Target, a bacterial YlxR family protein: MTGKHIPIRTCVGCRRRDAQERLVRIAVDQGRPVVDPMRKRPGRGAYVHADPVCATRAVRGRGLARGLRLGGAIPTDSQHLLLDQLMGEIAIESRRQ

Starting nanobody: QVQLVESGGGLVQPRGSLRLSCAASGFTSSIFLVSWYRQAPGKEREMVSTILIRSGRTNYSDSVKGRFTISRDNAKNTVYLHMNSLKPEDTAVYYCNAFTDDDDPWGQGTQVTVSS

Folding the sequences together gives this model.
Amino acid sequence: MTGKHIPIRTCVGCRRRDAQERLVRIAVDQGRPVVDPMRKRPGRGAYVHADPVCATRAVRGRGLARGLRLGGAIPTDSQHLLLDQLMGEIAIESRRQ
Amino acid sequence: QVQLVESGGGLVQPRGSLRLSCAASGFTSSIFLVSWYRQAPGKEREMVSTILIRSGRTNYSDSVKGRFTISRDNAKNTVYLHMNSLKPEDTAVYYCNAFTDDDDPWGQGTQVTVSS
């Protein structure tokens, strides 16, 4: 007997729950948040909708740093890079329609 | 802390073109991205296009893909919306919005009217 379990995660941008497959995973690499679209990176993850509003809220808000157990605010250069990675994932998702 | 001023709107015939400008002033180094929104009478404001200031990556709504192009001139702190193949349904007040490190300022808007 096997059933498919689709994990439910909370989006750190809008704070709503959704199926993991509709969210982009963010992991930590050497103390820095990185987008993990294949969900292959080890360790703690945070999740955000592939949506510009959720992406911008996640980058500026404290929810991402808290969810990833970072010791402080995400540095500005890391915020720019993360936002660019998230917006790239949004563009890929829209092309699959 | 960041102020935005839109310009370039006006009356245009169908299939015509316009270029909108969004000039930023103040603490412009805090801007992560700029978006264009539009609002037609009786409708909710909708996102049209977004550009990331550092990388130049762009996104477009389905209703404008292939017709509109967003671009930036970081030296002038200005973002442009190049609108081609205009249709009457593009008639709206167009607003720019900036996402900064602590607020999301809006411009006052510029009217675009495409005659039917």
């Amino acid at each position: 007997m096997t059933g498919k379990h689709i994990p439910i995660r909370t989006c750190v941008g809008c704070r709503r729950r959704d199926a993991q497959e509709r969210l982009v995973r963010i992991a930590v690499d050497q103390g820095r948040p990185v987008v993990d679209p294949m969900r292959k990176r080890p360790g703690r993850g945070a999740y955000v909708h592939a949506d510009p509003v959720c992406a911008t809220r996640a980058v500026r808000g404290r929810g991402l740093a808290r969810g990833l157990r970072l010791g402080g605010a995400i540095p500005t250069d890391s915020q720019h890079l993360l936002l660019d990675q998230l917006m790239g994932e949004i563009a890929i998702e829209s092309r699959r329609q | 802390q960041v102020q935005l001023v839109e310009s370039g709107g006006g009356l245009v015939q169908p299939r015509g073109s316009l270029r909108l400008s969004c000039a930023a002033s103040g603490f412009t180094s805090s801007i992560f991205l700029v978006s264009w929104y539009r609002q037609a009478p009786g409708k909710e404001r909708e996102m049209v296009s977004t550009i990331l200031i550092r990388s130049g990556r762009t996104n477009y709504s389905d209703s404008v893909k292939g017709r509109f192009t967003i671009s930036r001139d970081n030296a002038k702190n200005t973002v442009y919306l190049h609108m081609n193949s205009l249709k009457p349904e593009d008639t709206a007040v167009y607003y720019c919005n900036a996402f900064t490190d602590d607020d999301d300022p809006w411009g006052q808007g510029t009217q675009v009217t495409v005659s039917s």

The site lay on the target's helices and mixed nonpolar side chains (P52, L83, M87) with polar and charged ones (T56, R60, H80, D84). The nanobody met it with all three CDR loops, and its residues are numbered sequentially here, without an antibody scheme. All structures and binding effects below came from computation, with no measurement behind them. Each mutant was compared with the baseline, the best design up to that point.

The first mutant was S55R+D101S. In the binder, S55 of CDR2 hydrogen-bonded to target D84, and D101 of CDR3 only grazed target R60. The pair ranked lower. No reliable bound arrangement emerged, so neither mutation could be singled out.

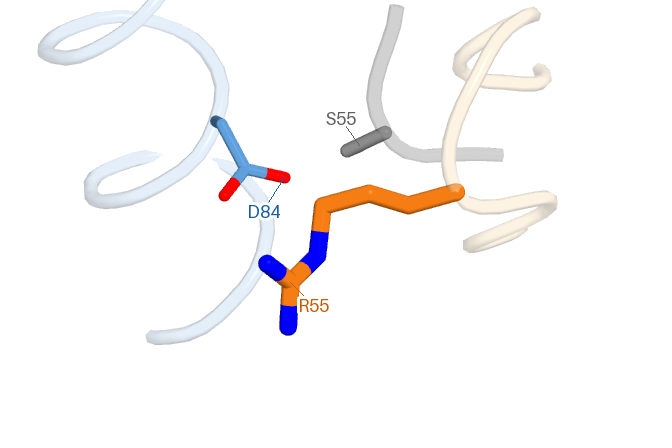
S55R beside target D84, with the old side chain gray, the new one orange and target residues blue. Here and below, any dashes link polar atoms that lie close in one sampled model; the text follows the consensus of the predictions, so the two can differ.

T100M changed a CDR3 residue whose backbone hydrogen-bonded to target R60. It was predicted to bind worse. Methionine kept that bond and binder D101 added a similar one, so the contacts did not explain the decline.

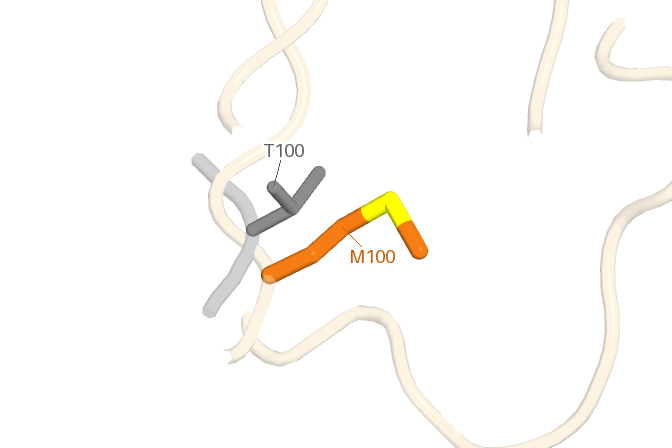
T100M, with no target residue near enough to be drawn.

R54K altered a CDR2 arginine that formed a salt bridge with target D77 and rested against H80. The modelled interaction got weaker. Lysine held no consistent contact, and binder F32 lost target Q79, although binder T50 reached M87. Keeping the positive charge was apparently not enough in this setting.

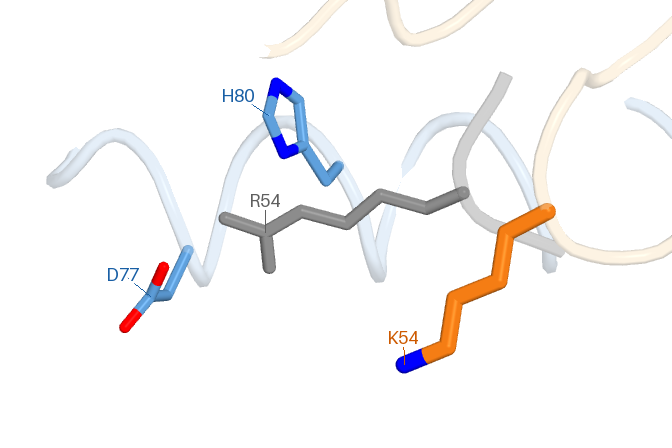
R54K with target D77 and H80.

In F32D+D103E, the CDR1 phenylalanine had lain against target T76, Q79, H80 and L83, while the backbone of D103 in CDR3 had bonded to target R60. This mutant ranked far lower and gave no dependable pose. Putting a charge in place of a well-packed ring was a plausible cause, but the mutations were not separated.

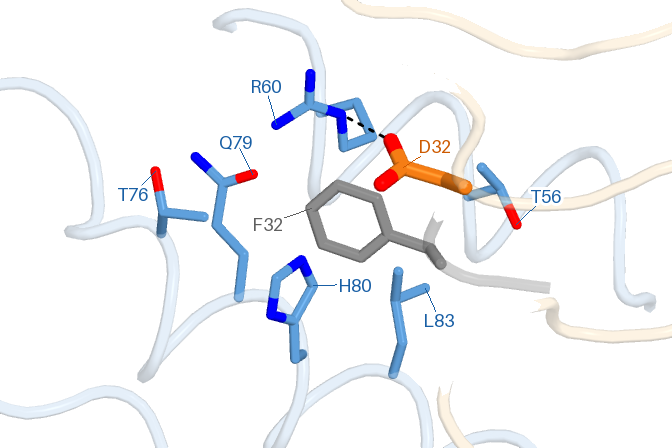
F32D among target T56, R60, T76, Q79, H80 and L83.

F99I replaced a CDR3 ring that touched target T56, R60 and L83. It was predicted to bind better and became the baseline. Isoleucine kept T56 and R60 and traded L83 for V53. Binder F32 gained target T56 and R60, and binder L33 gained V53, while contacts with P52 and G88 lapsed elsewhere. The smaller, branched side chain probably let CDR1 settle closer to the helix.

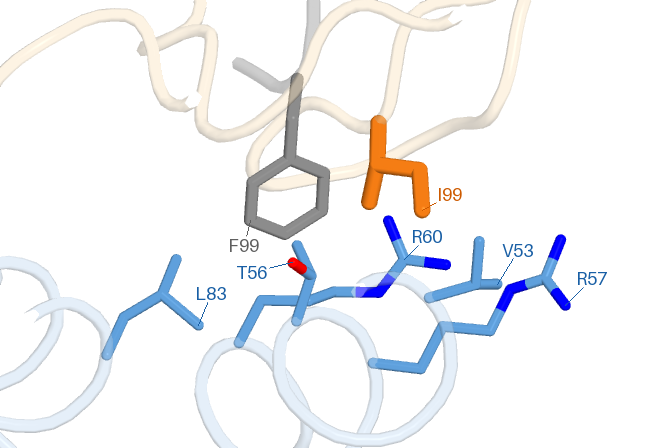
F99I with target V53, T56, R57, R60 and L83.

L52K put lysine in CDR2 where leucine had nestled against target L83 and M87. The modelled interaction became much weaker, and the complex could not be placed with confidence. Burying a charge against nonpolar side chains costs it its water, which likely mattered here.

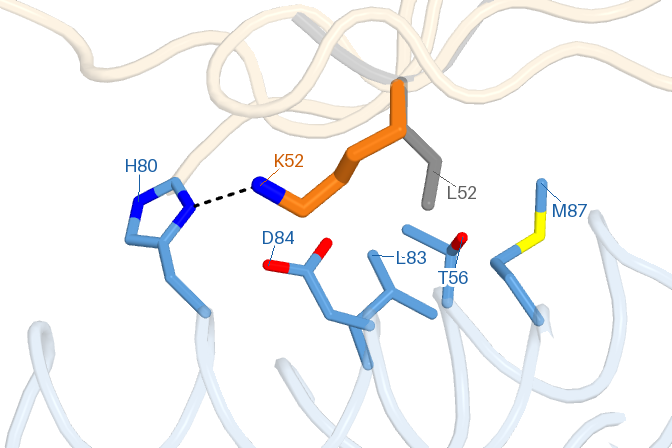
L52K with target T56, H80, L83, D84 and M87.

F32I removed the ring that now spanned target T56, R60, Q79, H80 and L83. It ranked about level, and the baseline kept phenylalanine. Isoleucine reached only T56 and R60, while binder R54 gained a hydrogen bond to H80. That bond may have offset the lost packing, and an aromatic ring did not appear essential.

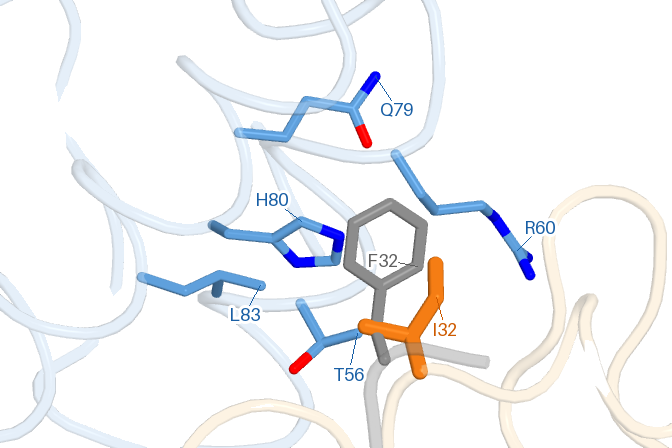
F32I with target T56, R60, Q79, H80 and L83.

D104E lengthened a CDR3 acid that formed salt bridges with target R57 and R60. The modelled interaction got stronger, and E104 joined I99 in the baseline. Glutamate kept both bridges and also lay against both arginines. Its extra methylene presumably supplied the reach to add packing to charge pairing.

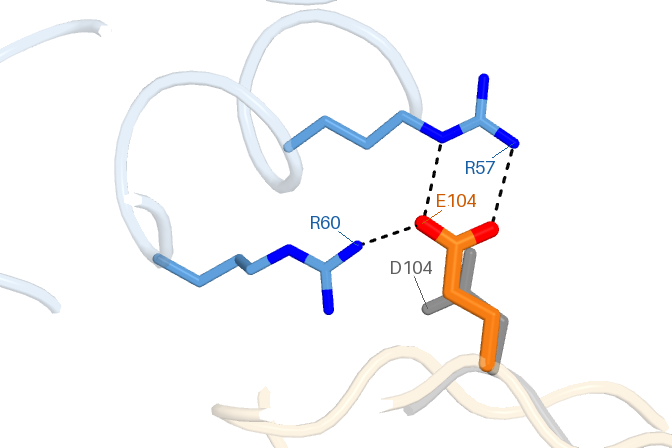
D104E with target R57 and R60.

L52V shortened the leucine facing target L83 and M87. Predicted binding was essentially unchanged, so leucine stayed. Valine kept both partners, though binder S30 lost a hydrogen bond to H80 and binder S55 lost its packing against D84. Set beside L52K, this suggested that nonpolar character mattered more than exact size.

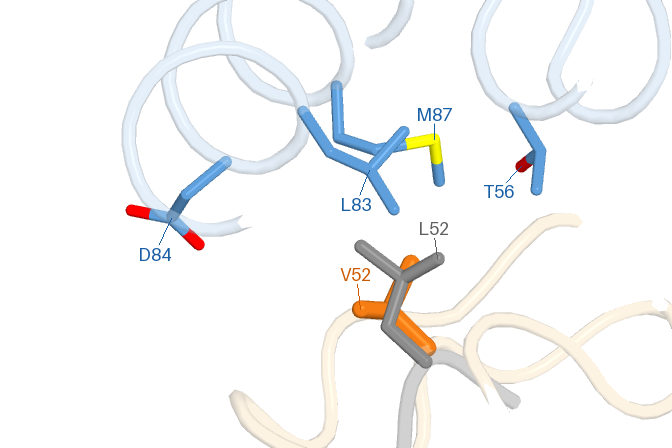
L52V with target T56, L83, D84 and M87.

F32W+R54G enlarged the ring lying between target T56 and L83 and removed the side chain that engaged D77 and H80. The combination ranked lower. Tryptophan kept the ring's partners except T56, and glycine made no lasting contact. Binder S30, S55 and E104 also lost contacts. Either crowding at 32 or the gap at 54 could have been responsible.

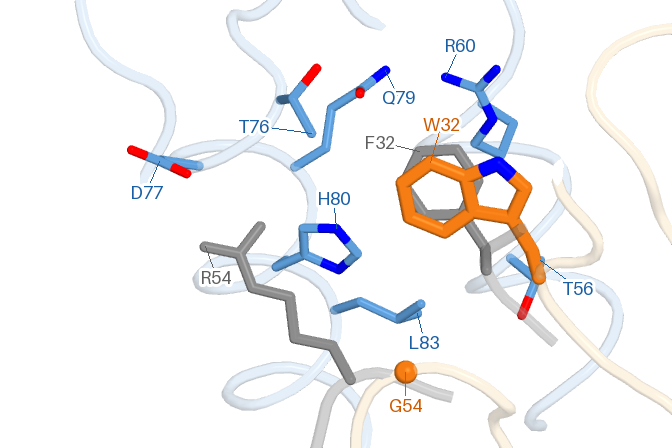
F32W+R54G with target T56, R60, T76, D77, Q79, H80 and L83.

R54K was then made on the baseline carrying F99I+D104E, where the arginine still bridged to target D77 and touched H80. It ranked about the same and was not adopted. Lysine gave up D77 but this time stayed against H80. Across both backgrounds, contact with H80 seemed to track the outcome better than the salt bridge did.

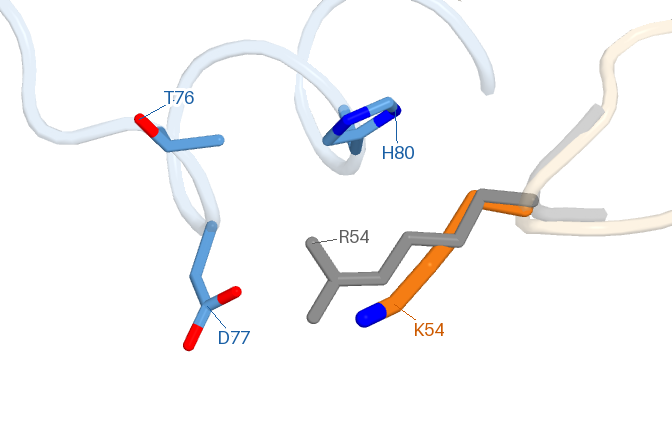
R54K with target T76, D77 and H80.

R54K+S55F combined that mutation with replacement of the serine that hydrogen-bonded to target D84 and sat against it. The modelled interaction held roughly steady, leaving the baseline as it was. Lysine again touched H80, phenylalanine lay against H80 and D84, and binder R57 regained target G88. Since R54K alone had been neutral, the added packing may have balanced the lost hydrogen bond.

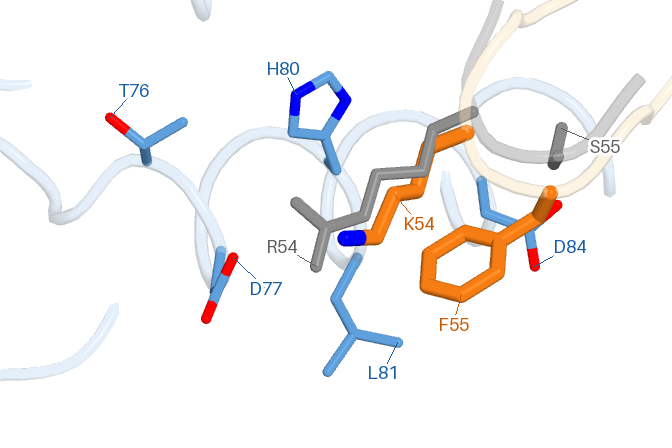
R54K+S55F with target T76, D77, H80, L81 and D84.

F32D, on its own, put an acid in place of the ring touching target T56, R60, Q79, H80 and L83. It was predicted to bind far worse. Aspartate contacted only R60, forming a salt bridge, and binder D101 bridged to it too. Binder R54 swapped its D77 bridge for a hydrogen bond to H80, and binder S30 and S55 lost contacts. Given that isoleucine had been tolerated, the position evidently needed nonpolar bulk, for which new ion pairs were a poor substitute.

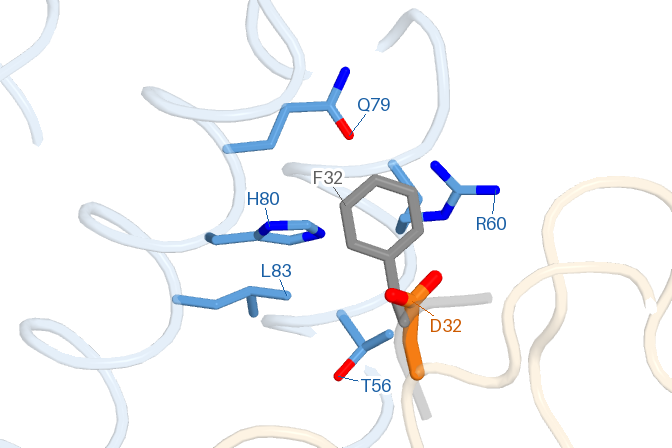
F32D with target T56, R60, Q79, H80 and L83.

R54H+R57I replaced two binder arginines in CDR2. R54 had engaged target D77 and H80, while R57 had bridged to D84 and touched M87. The mutant ranked higher and became the baseline. Histidine stayed against H80, and isoleucine lay against D84 and M87. Both salt bridges disappeared, as did the binder's S30 bond to H80 and S55 packing against D84. Exposed salt bridges often contribute little, and compact side chains may have fitted better, but neither mutation could be credited alone.

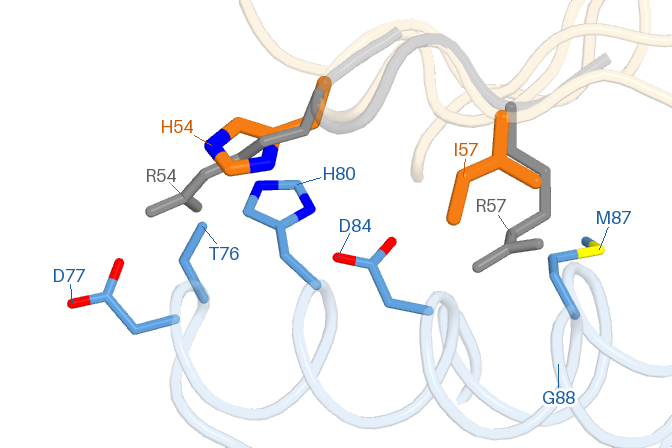
R54H+R57I with target T76, D77, H80, D84, M87 and G88.

L33I moved the branch point of a CDR1 leucine that touched target P52, V53 and T56. Predicted binding was much worse. Isoleucine lost V53, and the effect spread: binder F32 lost L83, I99 lost V53, and T100 lost its backbone bond to R60. Branching next to the backbone probably disturbed a snug fit on which both CDR1 and CDR3 depended.

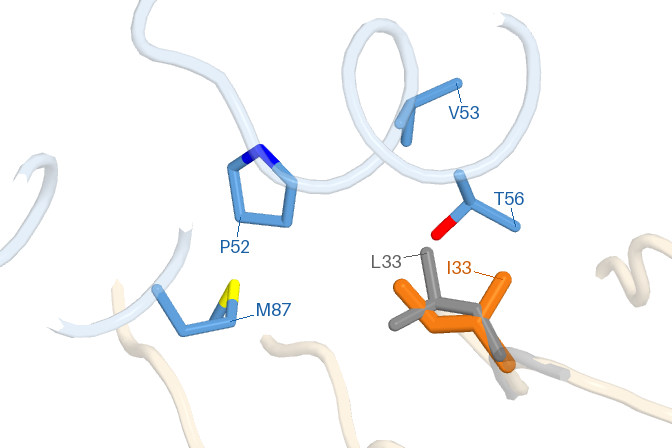
L33I with target P52, V53, T56 and M87.

N59I+E104D changed a CDR2 asparagine resting on target P52 and shortened the glutamate paired with target R57 and R60. It ranked far lower. Isoleucine kept P52, and aspartate kept the salt bridges but lost the packing, while binder L33 lost V53. This agreed with the earlier advantage of glutamate, although N59I may have contributed.

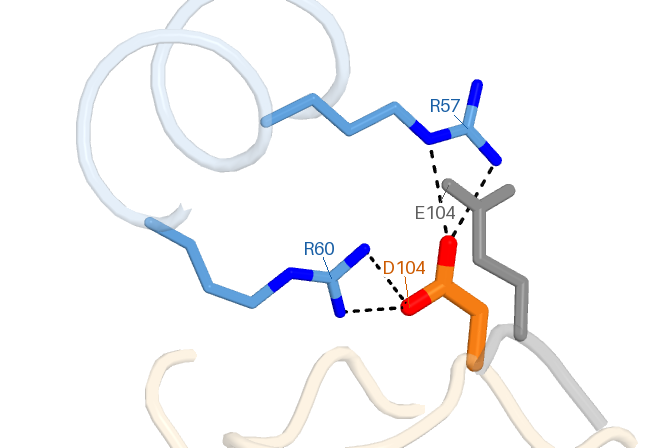
E104D with target R57 and R60.

L33P placed proline at the leucine contacting target P52, V53 and T56. The modelled interaction weakened sharply. Proline touched only T56 and the binder shifted, with N59 losing P52 and E104 losing its packing against target R57 and its bridge to R60. Proline's short reach and constrained backbone likely spoiled the same fit that isoleucine had disturbed.

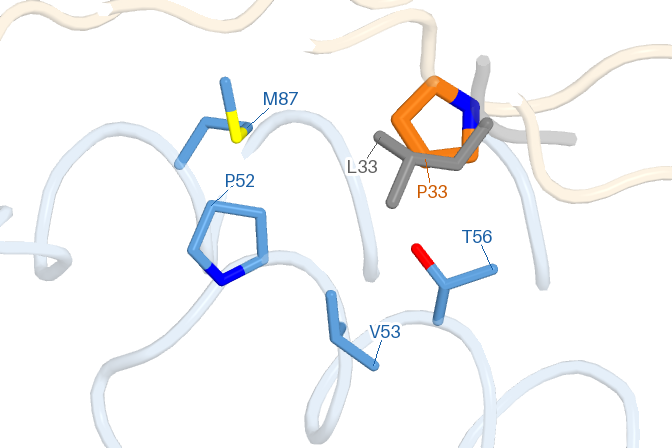
L33P with target P52, V53, T56 and M87.

The best design overall carried R54H+R57I+F99I+D104E. It ranked far higher than the starting nanobody, and its interface was predicted with confidence.

Final nanobody: QVQLVESGGGLVQPRGSLRLSCAASGFTSSIFLVSWYRQAPGKEREMVSTILIHSGITNYSDSVKGRFTISRDNAKNTVYLHMNSLKPEDTAVYYCNAITDDDEPWGQGTQVTVSS

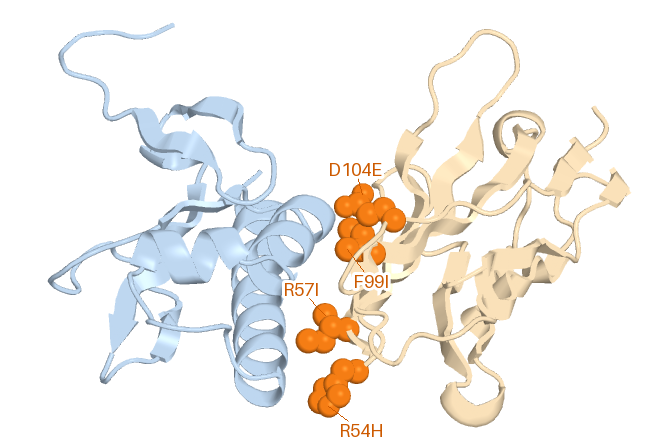
The final complex, with the target pale blue, the binder pale orange and the side chains that differ from the start as orange spheres.

For this target, the predictions favored a nonpolar core at binder positions 32, 33, 52 and 99. Position 33 needed leucine, among the residues tried, to cover target P52, V53 and T56, and isoleucine suited 99 beside V53, T56 and R60. Position 32 accepted phenylalanine or isoleucine, and 52 accepted leucine or valine against L83 and M87.

Around that core, the predictions favored glutamate at binder 104, long enough to lie along target R57 and R60 while pairing with them, and threonine at 100, whose backbone bonded to R60. In CDR2 they favored histidine at 54 together with isoleucine at 57, covering target H80, D84 and M87 without salt bridges, while 55 could meet D84 through either a hydrogen bond or packing. The changes to avoid were aspartate at 32, lysine at 52, isoleucine or proline at 33, methionine at 100, and probably a shorter acid at 104 or any residue at 54 that loses touch with H80.